User: What surface does this nanobody cover on its target, a DUF5615 domain-containing protein from Mucilaginibacter?

The target sequence is: MKFLIDAQISPLLCDILKQKGYDTKHVRELMIGTLTSDSIIMDSADQENRVMITKDYDFYYAHFMYKKPSKLLLITLGNTKNRILFDSIRDNIALIESLFENYDFLELNSEGVVIREI

The starting binder is: QVQLVESGGGLVQAGGSLRLSCAASRSNISNAILGWYRQAPGKQRELVADILPSGIARYADSVKGRFTIARDNAKNTAYLQMNSLKPEDTAVYYCNALRSSGDVRSLWGQGTQVTVSS

Predicted starting complex, target first:
Amino acid sequence: MKFLIDAQISPLLCDILKQKGYDTKHVRELMIGTLTSDSIIMDSADQENRVMITKDYDFYYAHFMYKKPSKLLLITLGNTKNRILFDSIRDNIALIESLFENYDFLELNSEGVVIREI
Amino acid sequence: QVQLVESGGGLVQAGGSLRLSCAASRSNISNAILGWYRQAPGKQRELVADILPSGIARYADSVKGRFTIARDNAKNTAYLQMNSLKPEDTAVYYCNALRSSGDVRSLWGQGTQVTVSS
Repeated sequence: MKFLIDAQISPLLCDILKQKGYDTKHVRELMIGTLTSDSIIMDSADQENRVMITKDYDFYYAHFMYKKPSKLLLITLGNTKNRILFDSIRDNIALIESLFENYDFLELNSEGVVIREI
Repeated sequence: QVQLVESGGGLVQAGGSLRLSCAASRSNISNAILGWYRQAPGKQRELVADILPSGIARYADSVKGRFTIARDNAKNTAYLQMNSLKPEDTAVYYCNALRSSGDVRSLWGQGTQVTVSS
């Protein structure tokens, strides 16, 4: 399973997922400077069959309307410390991987994993 | 603290109708993505319908043509009109609001029981 981590999420999550055997990139590996359009980021994720991991609500809208990115994990833990996010990913990544076999859109919140696909 | 409160559940005969309401307190949800989920005993919580701030809605195949999700931004409220109810619609129904920002972005209600008797 492959991931693309959005700019607003620490690159350390990328290292955690790599240590668990997942092919993971951070958006900073795709960018020059601070600005790469959301369309380019989503295209990169979809071309490489990566689940996009983001906190950005605008990707919910894009997936809802256009199925782009085609696979989306939305983080809604708010402004939590990185360790809380990392522990939540560690605790839930096996379930997340299993659910992405049949679903395209998941949310990770403080209570666990929510299927956002209709 | 922002809270969502569901109401309108109850016991109804098959073929009947119910209207669920979800009122938000202490925060405006007019810019939130609103959703209704349901959970039967021993089953995973499933998305029934969601609606964008724009008013564009999606429905699970099992409820299309029978259920209508709506939002009333003036009343800070979401609705689920449920018509032609079937015993398989029996579940606890949960309202969800997904906000674009804030410390707690994914808000859940406590649930309201819907029981459809044959």

Advisor: It covers an aromatic helical face, including the target's Tyr57, Tyr60, Tyr61 and Phe64, and neighbouring strands and loops bearing Thr76, Glu107, Val114 and Arg116. All three CDR loops take part, along with some framework. Numbering is sequential along each chain and follows no antibody scheme. None of these binders has been made or assayed, so structures and binding effects alike are computed.

User: My colleague thinks the binder's Leu52Gly mutant binds more poorly than the starting design, our incumbent. Is that so?

Advisor: Yes, predicted binding is far weaker. Leu52 in CDR2 rests against the target's Tyr61, Phe64 and Met65, whereas the mutant has no reliable pose. Glycine probably leaves that hydrophobic patch uncovered.

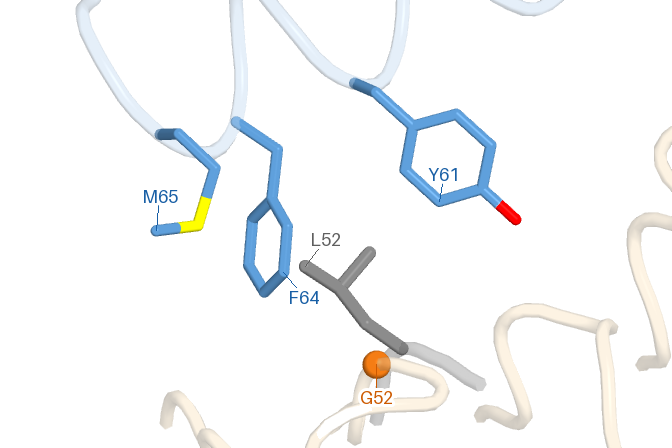
Leu52Gly beside the target's Tyr61, Phe64 and Met65, with old side chains gray, new ones orange and target residues blue. Each close-up shows one of several predicted models, with close polar atoms joined by dashes; some don't hold up in repeat predictions, and the text doesn't count them.

User: True or false: Leu98Phe makes it a weaker binder.

Advisor: True, it is predicted to be much weaker. Leu98 in CDR3 sits among the target's Tyr57, Tyr60, Thr76 and Arg116, and with phenylalanine the binder cannot be placed confidently. A larger, wholly nonpolar side chain may fit poorly in these partly polar surroundings.

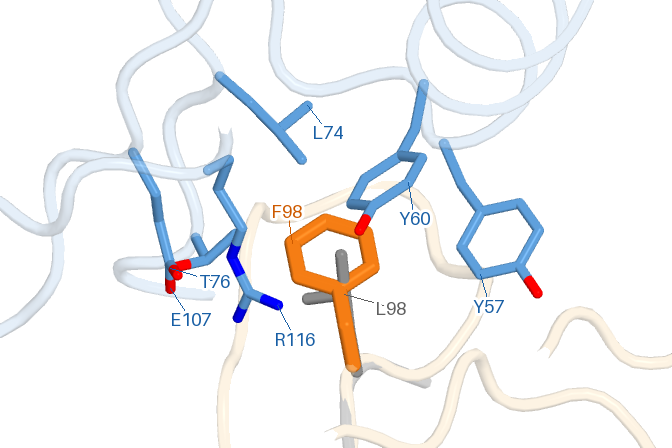
Leu98Phe, laid onto the earlier pose, near the target's Tyr57, Tyr60, Thr76 and Arg116.

User: If Asn96Ser were the only difference from the incumbent, would binding stay the same?

Advisor: No, it is expected to decrease. Asn96 in CDR3 hydrogen bonds to the target's Arg116, which the shorter serine hardly reaches. The binder's Asp103 and Val104 gain contacts with the target's loop at Gly78 and Asn79, but apparently too little to compensate.

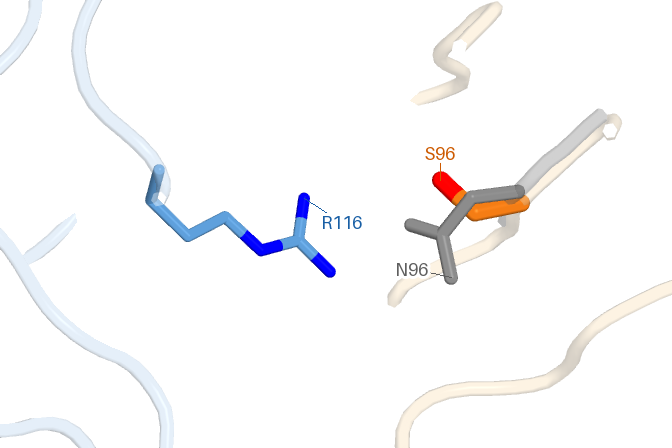
Asn96Ser beside the target's Arg116.

User: Ile33Leu+Tyr59Phe: keep or toss, binding-wise?

Advisor: Toss; modelled binding worsens. In CDR1, Ile33 lies against the target's Tyr57 and Tyr60, while leucine shifts to Tyr60 and Phe64. Position 59 in CDR2 only grazes the target's Ile118 with either ring. Elsewhere, the binder's Leu98 gains the target's Leu74 and its Leu47 loses Arg116. Leaving Tyr57 may be costly, but the two changes cannot be separated.

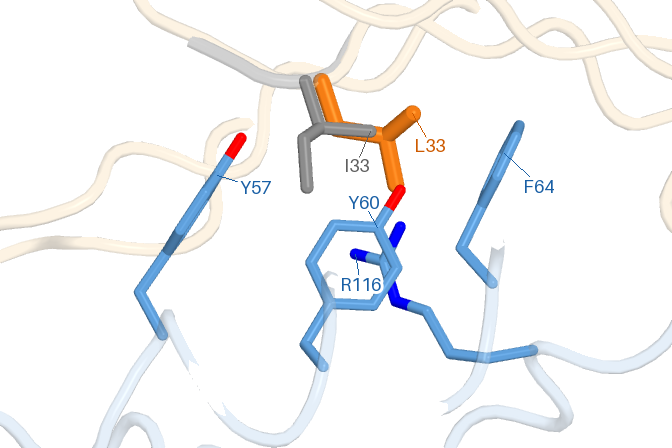
Ile33Leu near the target's Tyr57, Tyr60, Phe64 and Arg116.

User: Is my colleague right that the Ser106Lys mutant binds more poorly than the incumbent?

Advisor: Yes, far more poorly, by prediction. Ser106 in CDR3 hydrogen bonds to the target's Glu107. Lysine might seem a natural partner for glutamate, yet no trustworthy pose emerges. It may be too long for this spot, and its charge would lie near the target's Arg116.

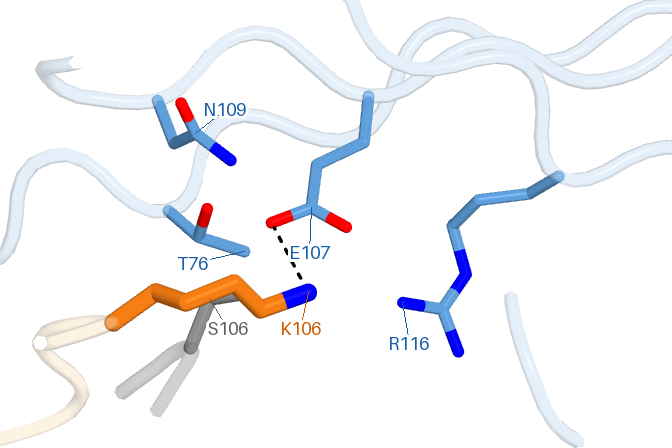
Ser106Lys among the target's Thr76, Glu107, Asn109 and Arg116.

User: True or false: Ile56Lys weakens binding.

Advisor: False, predicted binding strengthens, and this mutant becomes the incumbent. Both residues at this CDR2 position lie on the target's Phe64 and Met65, so the contacts do not explain the gain. Lysine's hydrocarbon stem can plausibly do the packing while its charged tip stays in water.

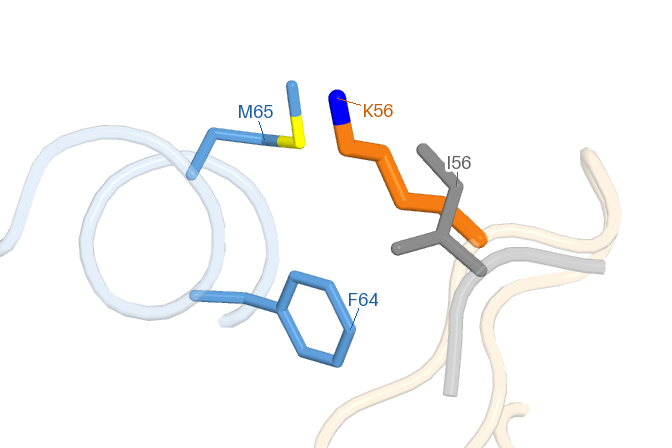
Ile56Lys against the target's Phe64 and Met65.

User: If Arg58Phe+Leu98Met were the only difference from the incumbent, would binding hold steady?

Advisor: No, it is predicted to fall steeply. Arg58 in CDR2 leans on the target's Phe64 and Ile118 and hydrogen bonds to the backbone of Arg116, despite the like charge of Lys67 nearby. The binder's Leu98 meets Tyr60, Thr76 and Arg116. The mutant's placement is uncertain. Phenylalanine cannot supply that hydrogen bond, but either change could be responsible.

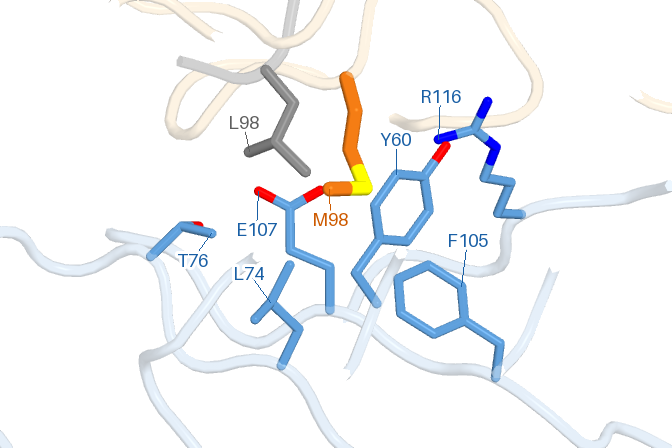
Leu98Met near the target's Tyr60, Leu74, Thr76 and Arg116.

User: Keep or toss Ser100Gly?

Advisor: Toss; computed binding is much worse. Ser100 in CDR3 touches the target's Tyr57, and glycine nearly loses it. The binder's Val104 picks up Tyr57 and the backbone of Lys55, and its Leu98 trades Thr76 for Leu74, while its Tyr37 and Arg105 lose hydrogen bonds to the target's backbone. Glycine's flexibility may let the loop settle less favorably.

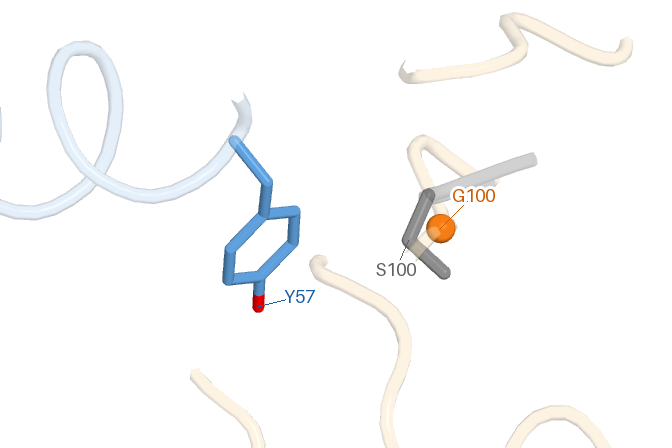
Ser100Gly beside the target's Tyr57.

User: My colleague expects Ile33Thr to bind more poorly than the incumbent. Does it?

Advisor: Yes, the predicted loss is large. In the incumbent, Ile33 nestles against the target's Tyr57, Tyr60 and Tyr61, whereas the mutant finds no convincing pose. Threonine keeps the branched shape but is smaller and polar, which probably suits those three rings poorly.

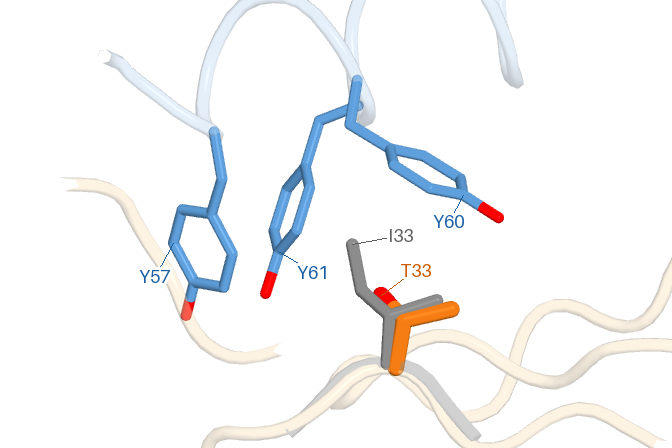
Ile33Thr, laid onto the earlier pose, near the target's Tyr57, Tyr60 and Tyr61.

User: True or false: Arg105Tyr makes a weaker binder.

Advisor: True, it is modelled as weaker. Arg105 in CDR3 hydrogen bonds to the target's backbone at Lys55 and Ile75 and rests on Thr76. Tyrosine merely brushes Thr76, which the binder's Val104 now contacts, and the binder's Leu52 loses Met65. Arginine's reach and multiple hydrogen bond donors likely serve this backbone better.

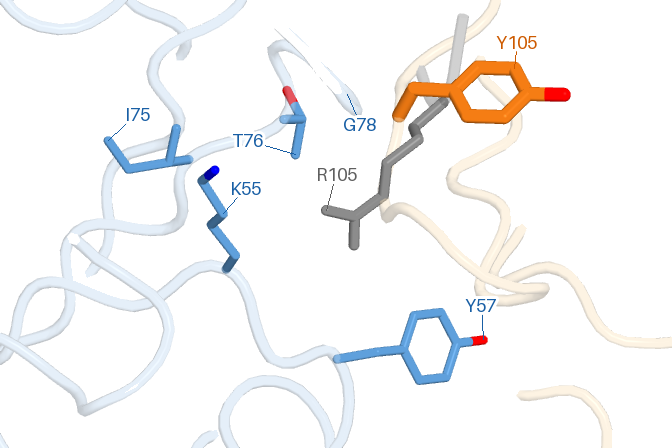
Arg105Tyr near the target's Lys55, Tyr57, Ile75 and Thr76.

User: With Leu52Asn as the only difference from the incumbent, would binding remain the same?

Advisor: No, it is expected to drop sharply. Leucine's contacts with the target's Tyr61, Phe64 and Met65 give way to an unreliable pose. Asparagine is close to leucine in size, so the patch seems to need hydrophobic character as well as bulk.

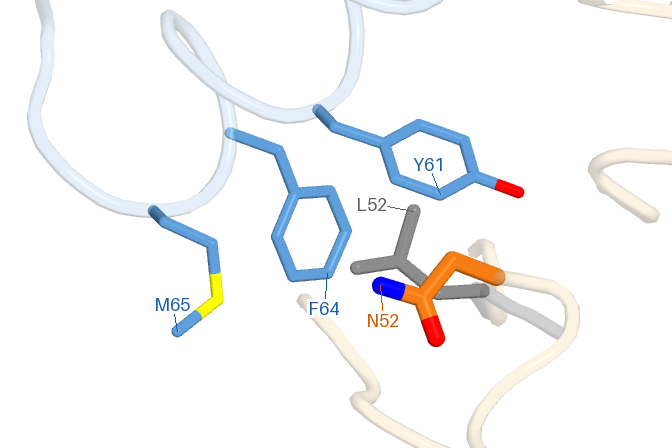
Leu52Asn, laid onto the earlier pose, beside the target's Tyr61, Phe64 and Met65.

User: Leu98Tyr: keep or toss?

Advisor: Keep; predicted binding improves, making this the incumbent. Leucine touches the target's Tyr60, Thr76 and Arg116. Tyrosine gives up Arg116, adds Tyr57 and Leu74, and hydrogen bonds to the backbone of Lys55. Its hydroxyl may explain why it fares better than phenylalanine, though that mutant also lacks Lys56.

Elsewhere, the binder's framework Arg45 gains a salt bridge with Glu111 and contact with Val114, and its Tyr37 packs against Arg116. The binder's Tyr37, Arg58 and Arg105 each lose a hydrogen bond to the target's backbone, so the gain may reflect a wider adjustment.

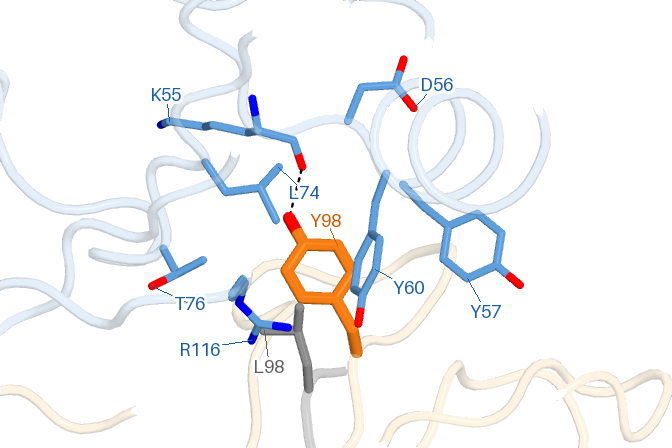
Leu98Tyr among the target's Lys55, Tyr57, Tyr60, Leu74 and Thr76.

User: Is it true, as my colleague thinks, that Leu52Pro binds more poorly than the incumbent?

Advisor: Yes, much more poorly in the prediction. Leucine covers the target's Tyr61, Phe64 and Met65, while the proline mutant cannot be positioned with confidence. Proline is nonpolar, but it probably falls short of the patch and may distort CDR2.

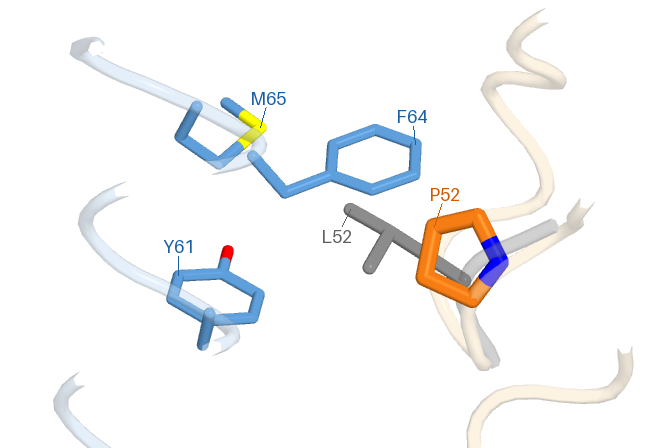
Leu52Pro, laid onto the earlier pose, beside the target's Tyr61, Phe64 and Met65.

User: True or false: Arg99Met+Ser100Lys weakens binding.

Advisor: False, it is predicted to bind more strongly and takes over as incumbent. Position 99 in CDR3 only skims the target's Tyr57 before and after, and Lys100 packs against that ring as serine does. A longer side chain may cover it better, but the contacts show no clear cause, and neither change can take the credit alone.

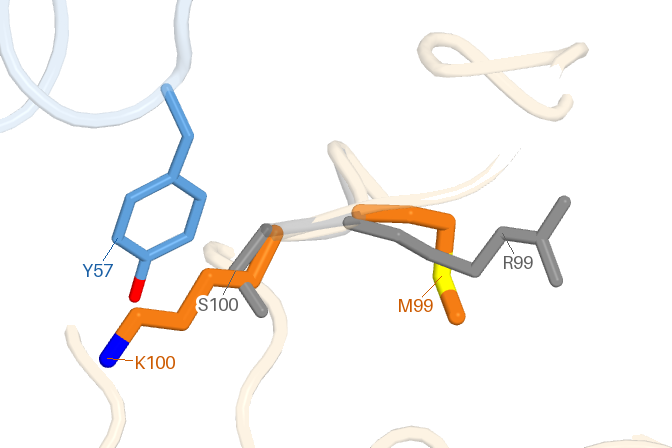
Arg99Met+Ser100Lys beside the target's Tyr57.

User: If Arg58Ile were the only difference from the incumbent, would binding be unchanged?

Advisor: No, computed binding decreases greatly. Arg58 spans the target's Phe64 and Ile118, and isoleucine yields no dependable pose, even though it removes a positive charge near the target's Lys67. Arginine's length and polar tip seem to outweigh that repulsion.

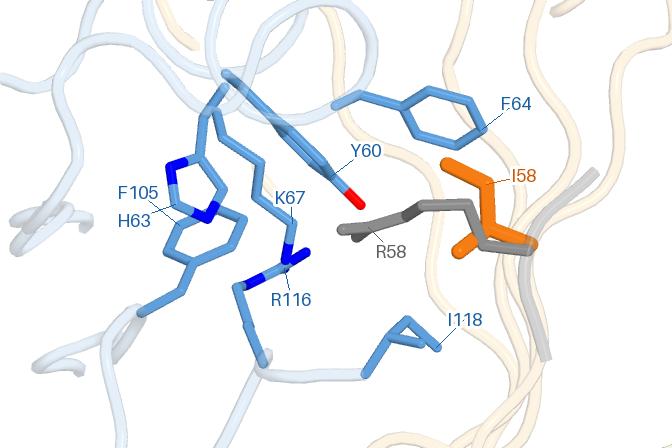
Arg58Ile, laid onto the earlier pose, near the target's Phe64, Lys67, Arg116 and Ile118.

User: Lys100Val: keep or toss, binding-wise?

Advisor: Toss; predicted binding is far worse. Lys100 lies on the target's Tyr57, whereas the valine mutant's pose is doubtful. Since serine and lysine both fit here and glycine fares badly, the loop may prefer a polar side chain without branching next to the backbone.

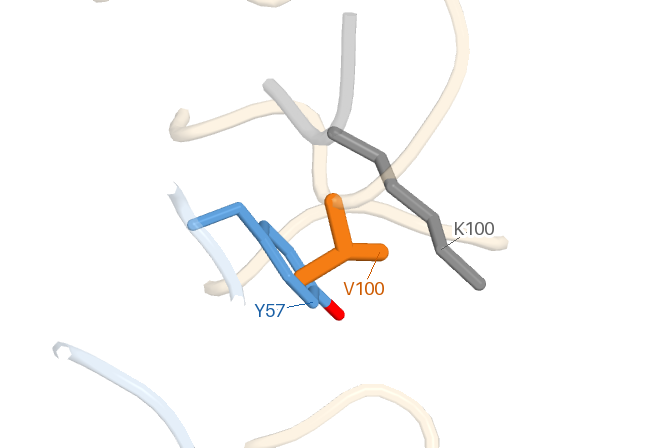
Lys100Val, laid onto the earlier pose, beside the target's Tyr57.

User: My colleague thinks Tyr98Leu binds more poorly than the incumbent. Is that right?

Advisor: Yes, it is predicted to be far weaker. Tyr98 touches the target's Tyr57, Tyr60, Leu74 and Thr76 and hydrogen bonds to the backbone of Lys55, which leucine cannot do. No credible pose remains. Earlier designs do dock with leucine, so the loop carrying Met99 and Lys100 may depend more on tyrosine.

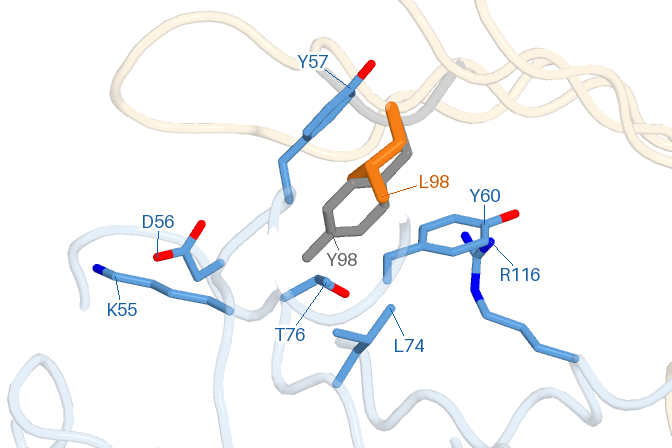
Tyr98Leu, laid onto the earlier pose, near the target's Lys55, Tyr57, Tyr60, Leu74 and Thr76.

User: Which design is best overall?

Advisor: The one carrying Ile56Lys+Leu98Tyr+Arg99Met+Ser100Lys, which has a confidently modelled interface and far better predicted binding than the start.

Its sequence is: QVQLVESGGGLVQAGGSLRLSCAASRSNISNAILGWYRQAPGKQRELVADILPSGKARYADSVKGRFTIARDNAKNTAYLQMNSLKPEDTAVYYCNAYMKSGDVRSLWGQGTQVTVSS

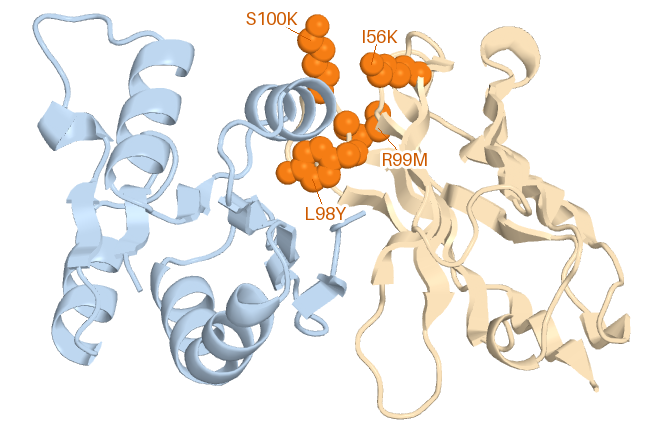
The final complex, with the target pale blue, the binder pale orange and side chains that differ from the start as orange spheres.

User: What does this target want from a binder?

Advisor: The predictions favor hydrophobic cover for its helical face, from the binder's Ile33 and Leu52, with long side chains at 56 and 58, lysine and arginine respectively, lying against the target's Phe64. In CDR3 they favor Tyr98, which combines ring packing with a hydrogen bond to the target's backbone, and Lys100 over the target's Tyr57, accompanied by Met99.

They also favor well-placed polar partners: the binder's Asn96 for Arg116, its small Ser106 for Glu107, and its Arg105 for the backbone of Lys55. The framework's Tyr37, Arg45, Leu47 and Trp108 cover the target's C-terminal stretch, though no mutant probes them.

The predictions argue against small or polar replacements at 33 and 52, hydrophobic ones at 58, phenylalanine or a return to leucine at 98, and glycine or valine at 100. They also disfavor shortening 96, tyrosine at 105 and lysine at 106, where a nearby opposite charge is not enough.